Researcher: This site on a CheW-like domain-containing protein from Gammaproteobacteria mixes hydrophobic patches with charged side chains and exposed backbone. A minibinder has to cover the greasy parts without stranding polar groups.

The target is: MQQLTSDQQTKEALPCLLIPMQGGRIVLPNVTMAELIPFQAPQPTSAQAQWILGSIEWRGTMIPVISYEAFCDQRSGPQGQDLRVAVVNAPNGESGGLRFFGLVTQGIPSLIKLEEAAIKENQNSNLLKGQKMAVTLETGHAVIPDLDMIEQAILAEKWQ

The starting binder is: MKKLTKKQISSLIFQSLPEQGVKAYKTLKKSMPNVKVGKKKFRVENPDGTIKEYTVPYLPDLFQ

The predicted pose of the binder on its target:
Amino acid sequence: MQQLTSDQQTKEALPCLLIPMQGGRIVLPNVTMAELIPFQAPQPTSAQAQWILGSIEWRGTMIPVISYEAFCDQRSGPQGQDLRVAVVNAPNGESGGLRFFGLVTQGIPSLIKLEEAAIKENQNSNLLKGQKMAVTLETGHAVIPDLDMIEQAILAEKWQ
Amino acid sequence: MKKLTKKQISSLIFQSLPEQGVKAYKTLKKSMPNVKVGKKKFRVENPDGTIKEYTVPYLPDLFQ
Repeated sequence: MQQLTSDQQTKEALPCLLIPMQGGRIVLPNVTMAELIPFQAPQPTSAQAQWILGSIEWRGTMIPVISYEAFCDQRSGPQGQDLRVAVVNAPNGESGGLRFFGLVTQGIPSLIKLEEAAIKENQNSNLLKGQKMAVTLETGHAVIPDLDMIEQAILAEKWQ
Repeated sequence: MKKLTKKQISSLIFQSLPEQGVKAYKTLKKSMPNVKVGKKKFRVENPDGTIKEYTVPYLPDLFQ
């Protein structure tokens, strides 16, 4: 017996992370972060891009660590206290090349459950490099980062 | 230009999160095939009125 159904509810909420950054918060699905680890000073690499801070060893492999704010060409205040590294599942890591990269955070991400109706475009923002969309949530502004752009930019560098 | 409804605008903005989640899951599954994930289905209306459906994985106990 073959049945087609269209009865899925549209009010489901997606578990997301609000990740604190120097320039404001970014929002991502929670599956995007493989692990949150304490900040460790990255090792130097041959990469010339200043937004690649270096590399760290994570679970037996070296991964690149980046400053999202520097990638976006934002001015950052002094690097503060409570830094973490959010290890991200790279969006095209299934096909090889780069499976993980670290984002330096300004603290611990918050867990939220985001409904479609609770997200609005922040039309008063001009998008910078690495920002896919500026949004307004119930708790304030956030940015959806362009992880594909970041991944491709890392792959263009000699970060190992 | 035709003005979009509030629901259409929210759907357009929201779509990028499910899309990124599906990509991240493919990476996660290849690297950690035994990780436990939940799955949710979302139906998102495009500006032209067509419906796009996403099955989006999530981590039920992340950072407990």

Modeller: All structures and effects here come from computation, and none from experiment. Each variant is compared with the running best, initially the starting binder.

Researcher: What does K40R/P57A do to the binder?

Modeller: Predicted affinity rises, making this the running best. On the first strand, R40 keeps the lysine's salt bridge to target E12 and adds a hydrogen bond to the backbone of target A13. Position 57 only grazes target V31 either way. Arginine's extra hydrogen-bond donors may help, but neither substitution is isolated.

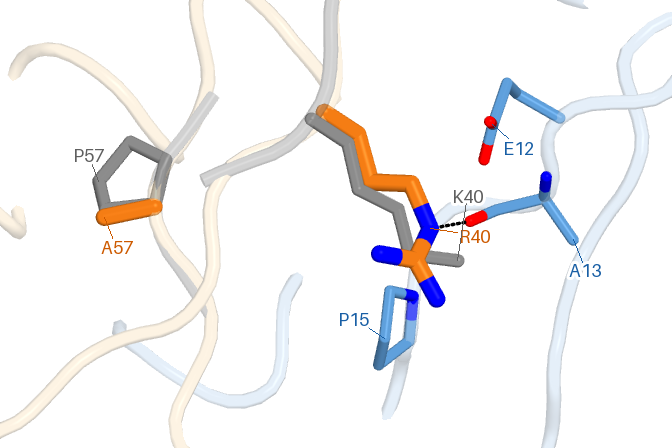
K40R/P57A beside target E12, A13 and P15, with old side chains gray, new ones orange and target residues blue. Only one of the repeated predictions is pictured each time, with dashes for its possible hydrogen bonds; a bond that most other predictions lack is treated as absent in the text.

Researcher: And K23E, in the first helix?

Modeller: The predicted effect is strongly negative, with no reliable pose. K23 lies against target P91 and forms a salt bridge with target D148. Glutamate would presumably replace that attraction with repulsion.

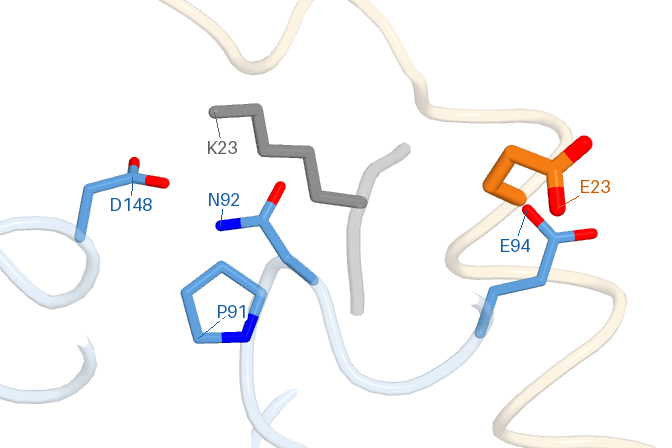
K23E overlaid on the earlier pose, near target P91 and D148.

Researcher: How about S31Y, in the same helix?

Modeller: It comes out ahead in the prediction and is carried forward. Serine touches only target F100, whereas tyrosine also reaches target R99 and hydrogen-bonds to the backbone of target G93. The ring probably covers more surface while its hydroxyl finds a polar partner.

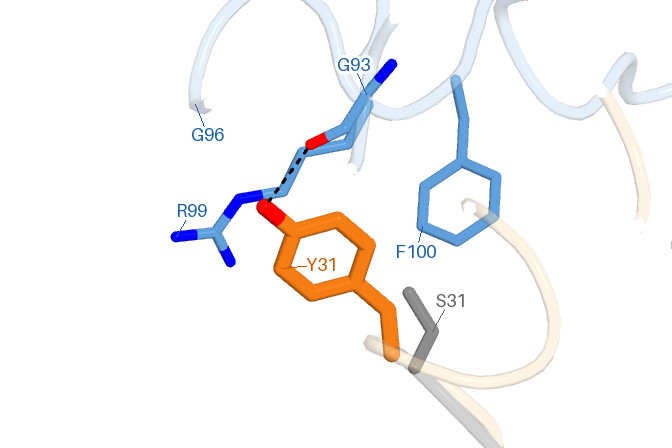
S31Y with target G93, R99 and F100.

Researcher: What happens with K23V/K30S?

Modeller: Predicted affinity falls sharply, and the binder cannot be placed with confidence. Valine cannot reproduce K23's salt bridge to target D148, and serine may be too short for K30's hydrogen bond to the backbone of target E94. Either loss could matter.

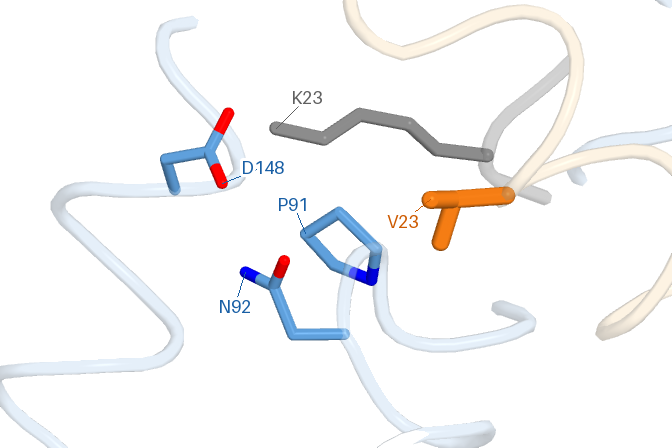
K23V overlaid on the earlier pose, near target P91 and D148.

Researcher: And L59N/F63L, in the tail?

Modeller: The pair is predicted to be beneficial and joins the running best. N59 keeps the backbone hydrogen bond to target N30 but loses leucine's packing there and on target V31. Position 63 moves from target P15 and K113 to target M33, L36, P109 and L111. That hydrophobic patch plausibly suits leucine, though the credit cannot be divided.

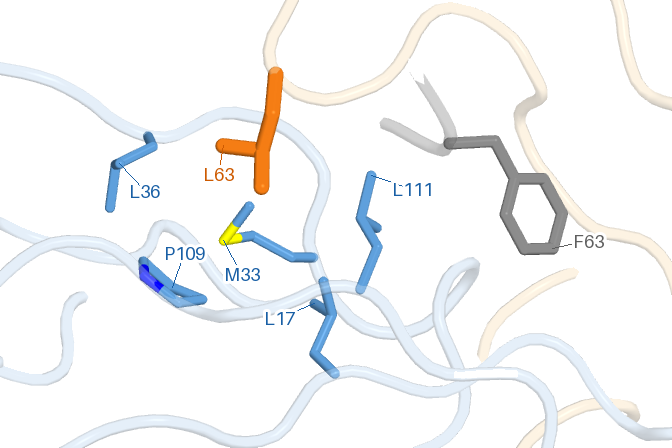
F63L near target M33, L36, P109 and L111, with the old binder overlaid on the new pose.

Researcher: What about D61N/L62I, also in the tail?

Modeller: The prediction is essentially level, so the running best stands. Neither residue at 61 has a lasting target contact. I62 retains target N30 and M33 while losing target L17, apparently at little cost.

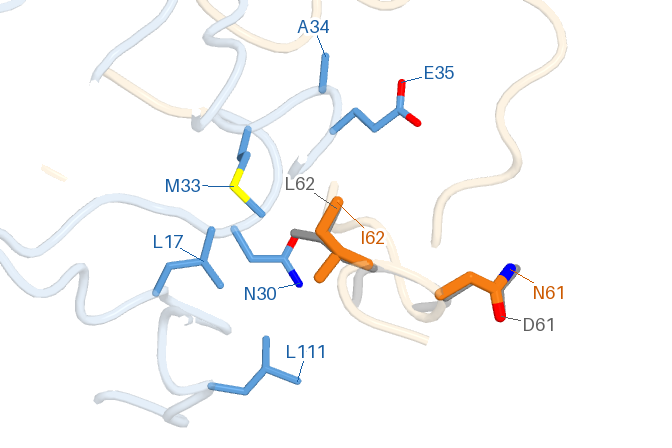
D61N/L62I with target L17, N30 and M33.

Researcher: How does L12M/K23Y fare?

Modeller: It comes out far behind in the prediction, without a trustworthy pose. Binder L12 only brushes target M133, so suspicion falls on losing K23's charge beside target D148, although the methionine cannot be cleared.

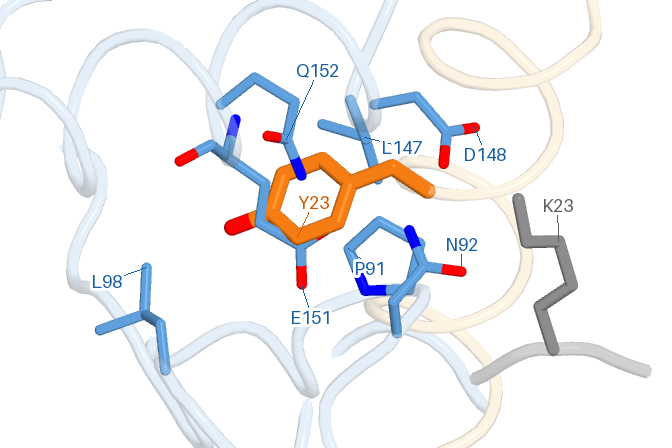
K23Y overlaid on the earlier pose, near target P91, L147 and D148.

Researcher: And S11A/P18L, along the first helix?

Modeller: The predicted effect is positive, and both substitutions are kept. A11 gives up serine's hydrogen bond to target E116, while L18 rests on target L14 as proline did. Binder I13 gains contact with target V135, and binder S16 a hydrogen bond to target K132. Both new residues favor helices, so a better-formed helix is a possible explanation.

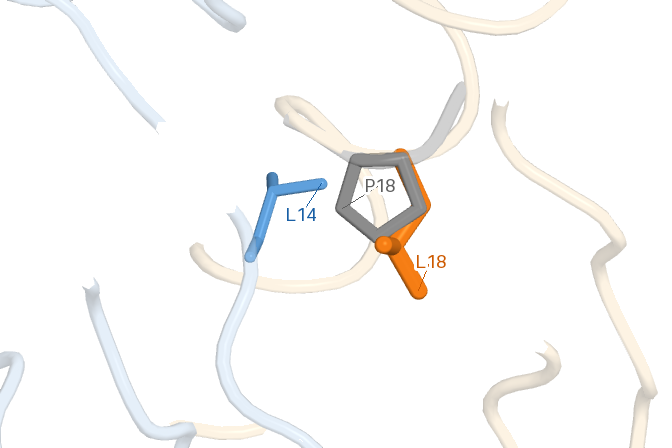
P18L beside target L14.

Researcher: What does G21F/F42R do?

Modeller: It is predicted to be strongly deleterious. In the helix, F21 presses on target L14, P15, P29 and V31, where glycine made little contact. On the strand, R42 trades phenylalanine's packing on target A13 and L14 for a salt bridge with target E116. Binder K23 also loses its salt bridge. Added bulk may displace the helix, or the lost aromatic packing may be responsible.

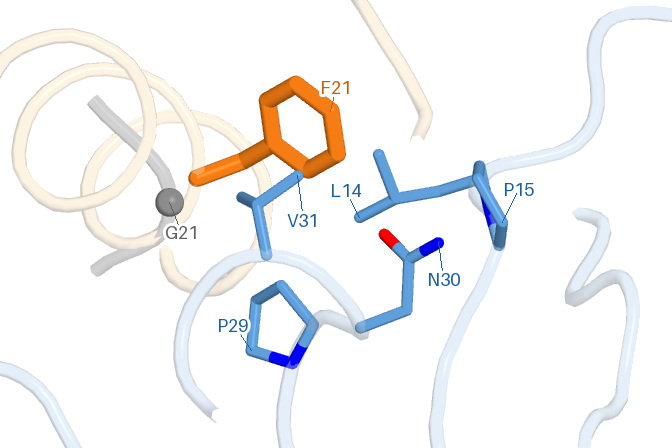
G21F with target L14, P15, P29 and V31.

Researcher: And S16D/K23F?

Modeller: Predicted affinity falls. D16 forms a salt bridge with target K132, replacing serine's hydrogen bond and its contact with target M133. F23 scarcely reaches target P91 and cannot pair with target D148. The new charge pair seemingly fails to repay the lost one.

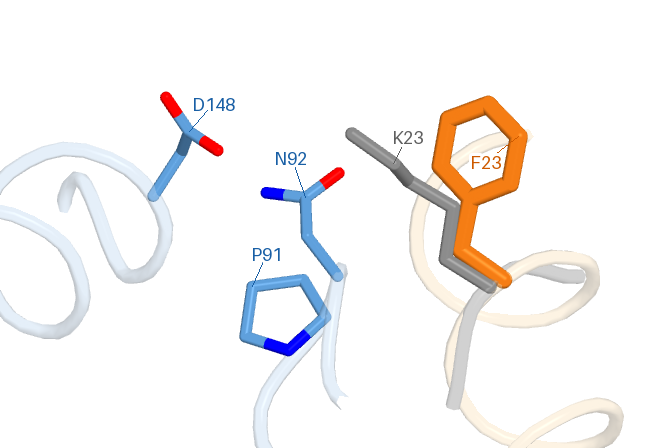
K23F near target P91, N92 and D148.

Researcher: What about L63E?

Modeller: It is predicted to be neutral and is not kept. Glutamate leaves the hydrophobic patch around target M33 for target P15 and a salt bridge with target K113. The tail seems able to settle in either arrangement.

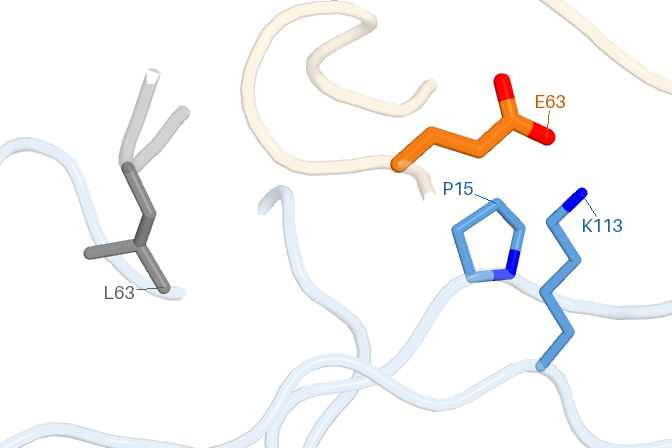
L63E near target P15 and K113, with the old binder overlaid on the new pose.

Researcher: How does Q20G/G21V do?

Modeller: It comes out behind in the prediction. G20 loses glutamine's packing on target P29 and L147. V21 settles against target L14, P29 and V31, but binder A24 and Y25 lose contact with that same valine. Crowding at 21 could contribute, as could glycine loosening the helix at 20.

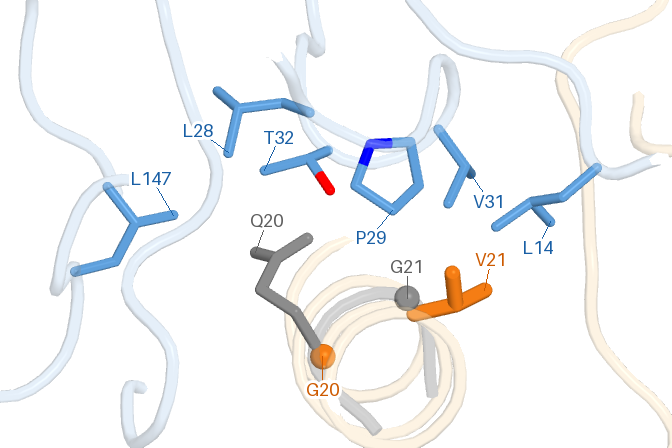
Q20G/G21V with target L14, P29, V31 and L147.

Researcher: And S16N?

Modeller: Predicted affinity barely moves, so serine stays. Asparagine touches target K132 and M133 without serine's hydrogen bond to the lysine, suggesting that this bond is dispensable.

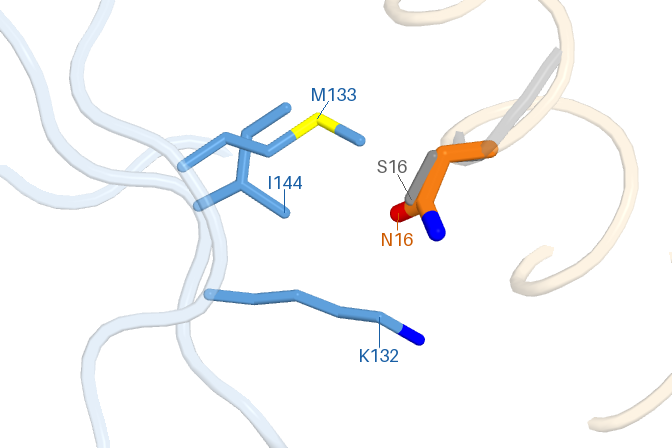
S16N with target K132, M133 and I144.

Researcher: What happens with T27L/N59Y?

Modeller: The predicted effect is negative. In the helix, L27 extends to target R99 and F100 but forfeits threonine's hydrogen bonds to the backbone of target A90 and G93. Y59 keeps its backbone bond to target N30 and adds packing there and on target V31. Losing the hydroxyl at 27 is a plausible cause, though it is not isolated.

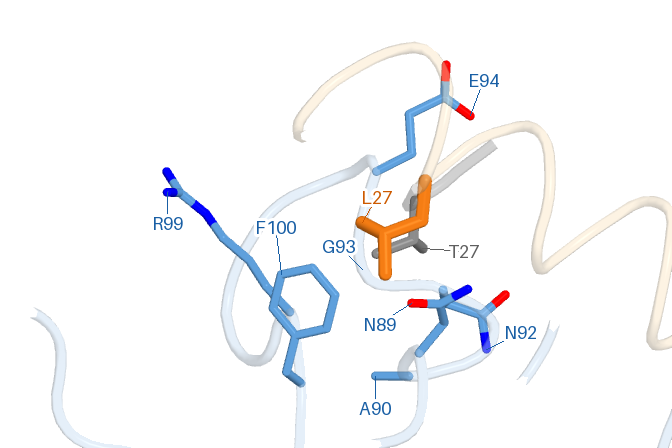
T27L with target A90, G93, R99 and F100.

Researcher: And L62I alone?

Modeller: It is predicted to be neutral, and leucine remains. Isoleucine again holds target N30 and M33 but loses target L17, so either hydrophobic shape appears adequate.

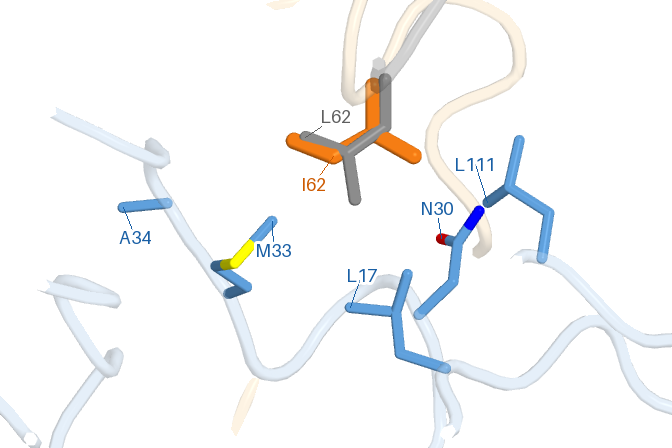
L62I with target L17, N30 and M33.

Researcher: What about V44R, on the first strand?

Modeller: It is predicted to be deleterious. Arginine turns a glancing contact with target E116 into a salt bridge, while binder S16 loses target M133. These contacts do not readily explain the decline, though an exposed salt bridge often gains little over hydration.

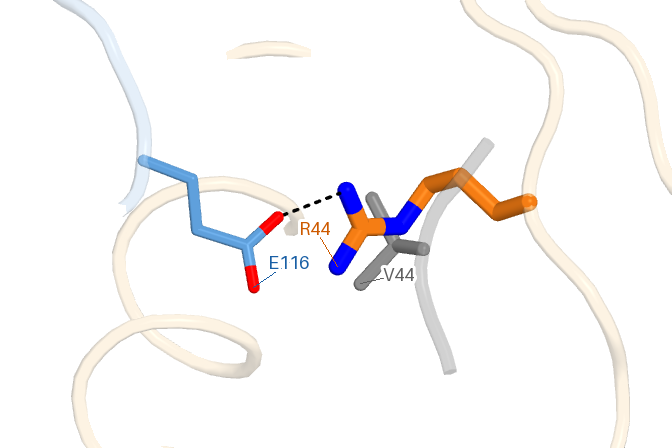
V44R beside target E116.

Researcher: How does L17W/Y58V fare?

Modeller: Predicted affinity falls steeply, and the pose is uncertain. Binder L17 nestles against target P29 and I144, where tryptophan may be too large. On the second strand, valine may fail to replace Y58's cover over target P15. The two effects cannot be separated.

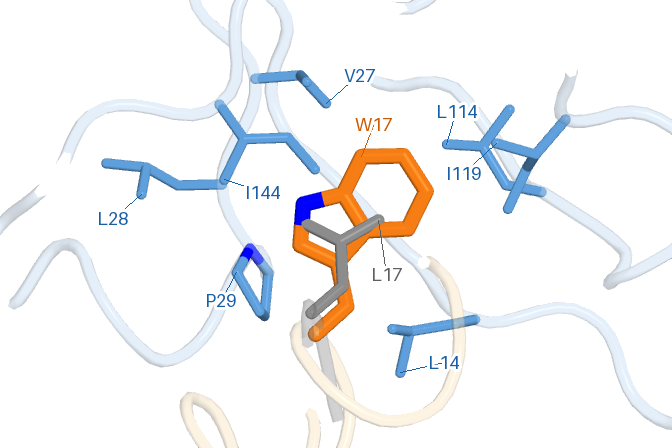
L17W with target L28, P29 and I144.

Researcher: And R40Y?

Modeller: The prediction is about even, so arginine stays. Tyrosine loses the salt bridge to target E12 and the hydrogen bond to target A13, but escapes the like charge of target K113. It lies against target K11 and P15, and binder K41 gains a backbone hydrogen bond with that K11. These changes may roughly cancel.

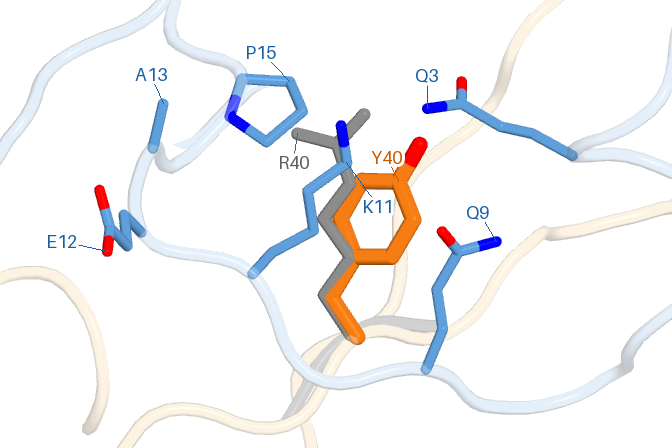
R40Y with target K11, E12, A13 and P15.

Researcher: Which design is best overall?

Modeller: The one carrying S11A/P18L/S31Y/K40R/P57A/L59N/F63L. It comes out far ahead of the start in the prediction, with a confidently modelled interface.

Its sequence is: MKKLTKKQISALIFQSLLEQGVKAYKTLKKYMPNVKVGKRKFRVENPDGTIKEYTVAYNPDLLQ

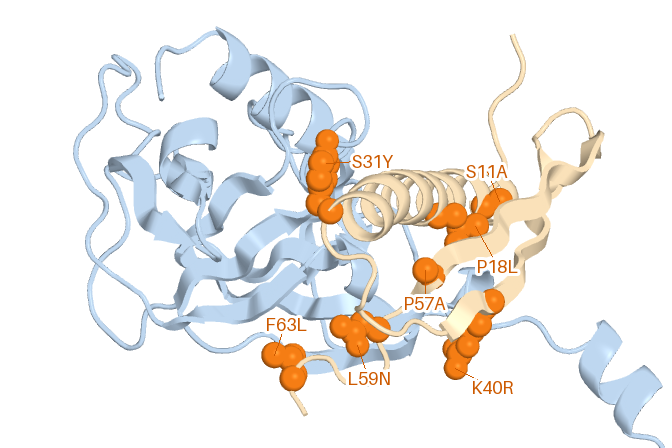
The final complex, with the target pale blue, the binder pale orange and side chains that differ from the start as orange spheres.

Researcher: What does this target want from a binder?

Modeller: The predictions favor a helix with hydrophobic I13, F14 and L17 against the surface around target I119, M133 and P29. They favor lysine at 23 facing target D148, since every variant replacing it falls behind. Tyrosine at 31, beside target G93, R99 and F100, is the one isolated gain, and T27 and K30 supply further hydrogen bonds to the backbone around target G93. Beyond the helix, aromatic F42 and Y58 cover target L14 and P15, while the backbone at 59 bonds to target N30.

There is latitude at binder positions 16, 40, 62 and 63. The predictions argue against arginine at 44 and, less certainly because the substitutions are paired, against bulk at 17 or 21 and losing the hydroxyl at 27. They favor preserving the helix's fit and its polar anchors over simply adding contacts or salt bridges.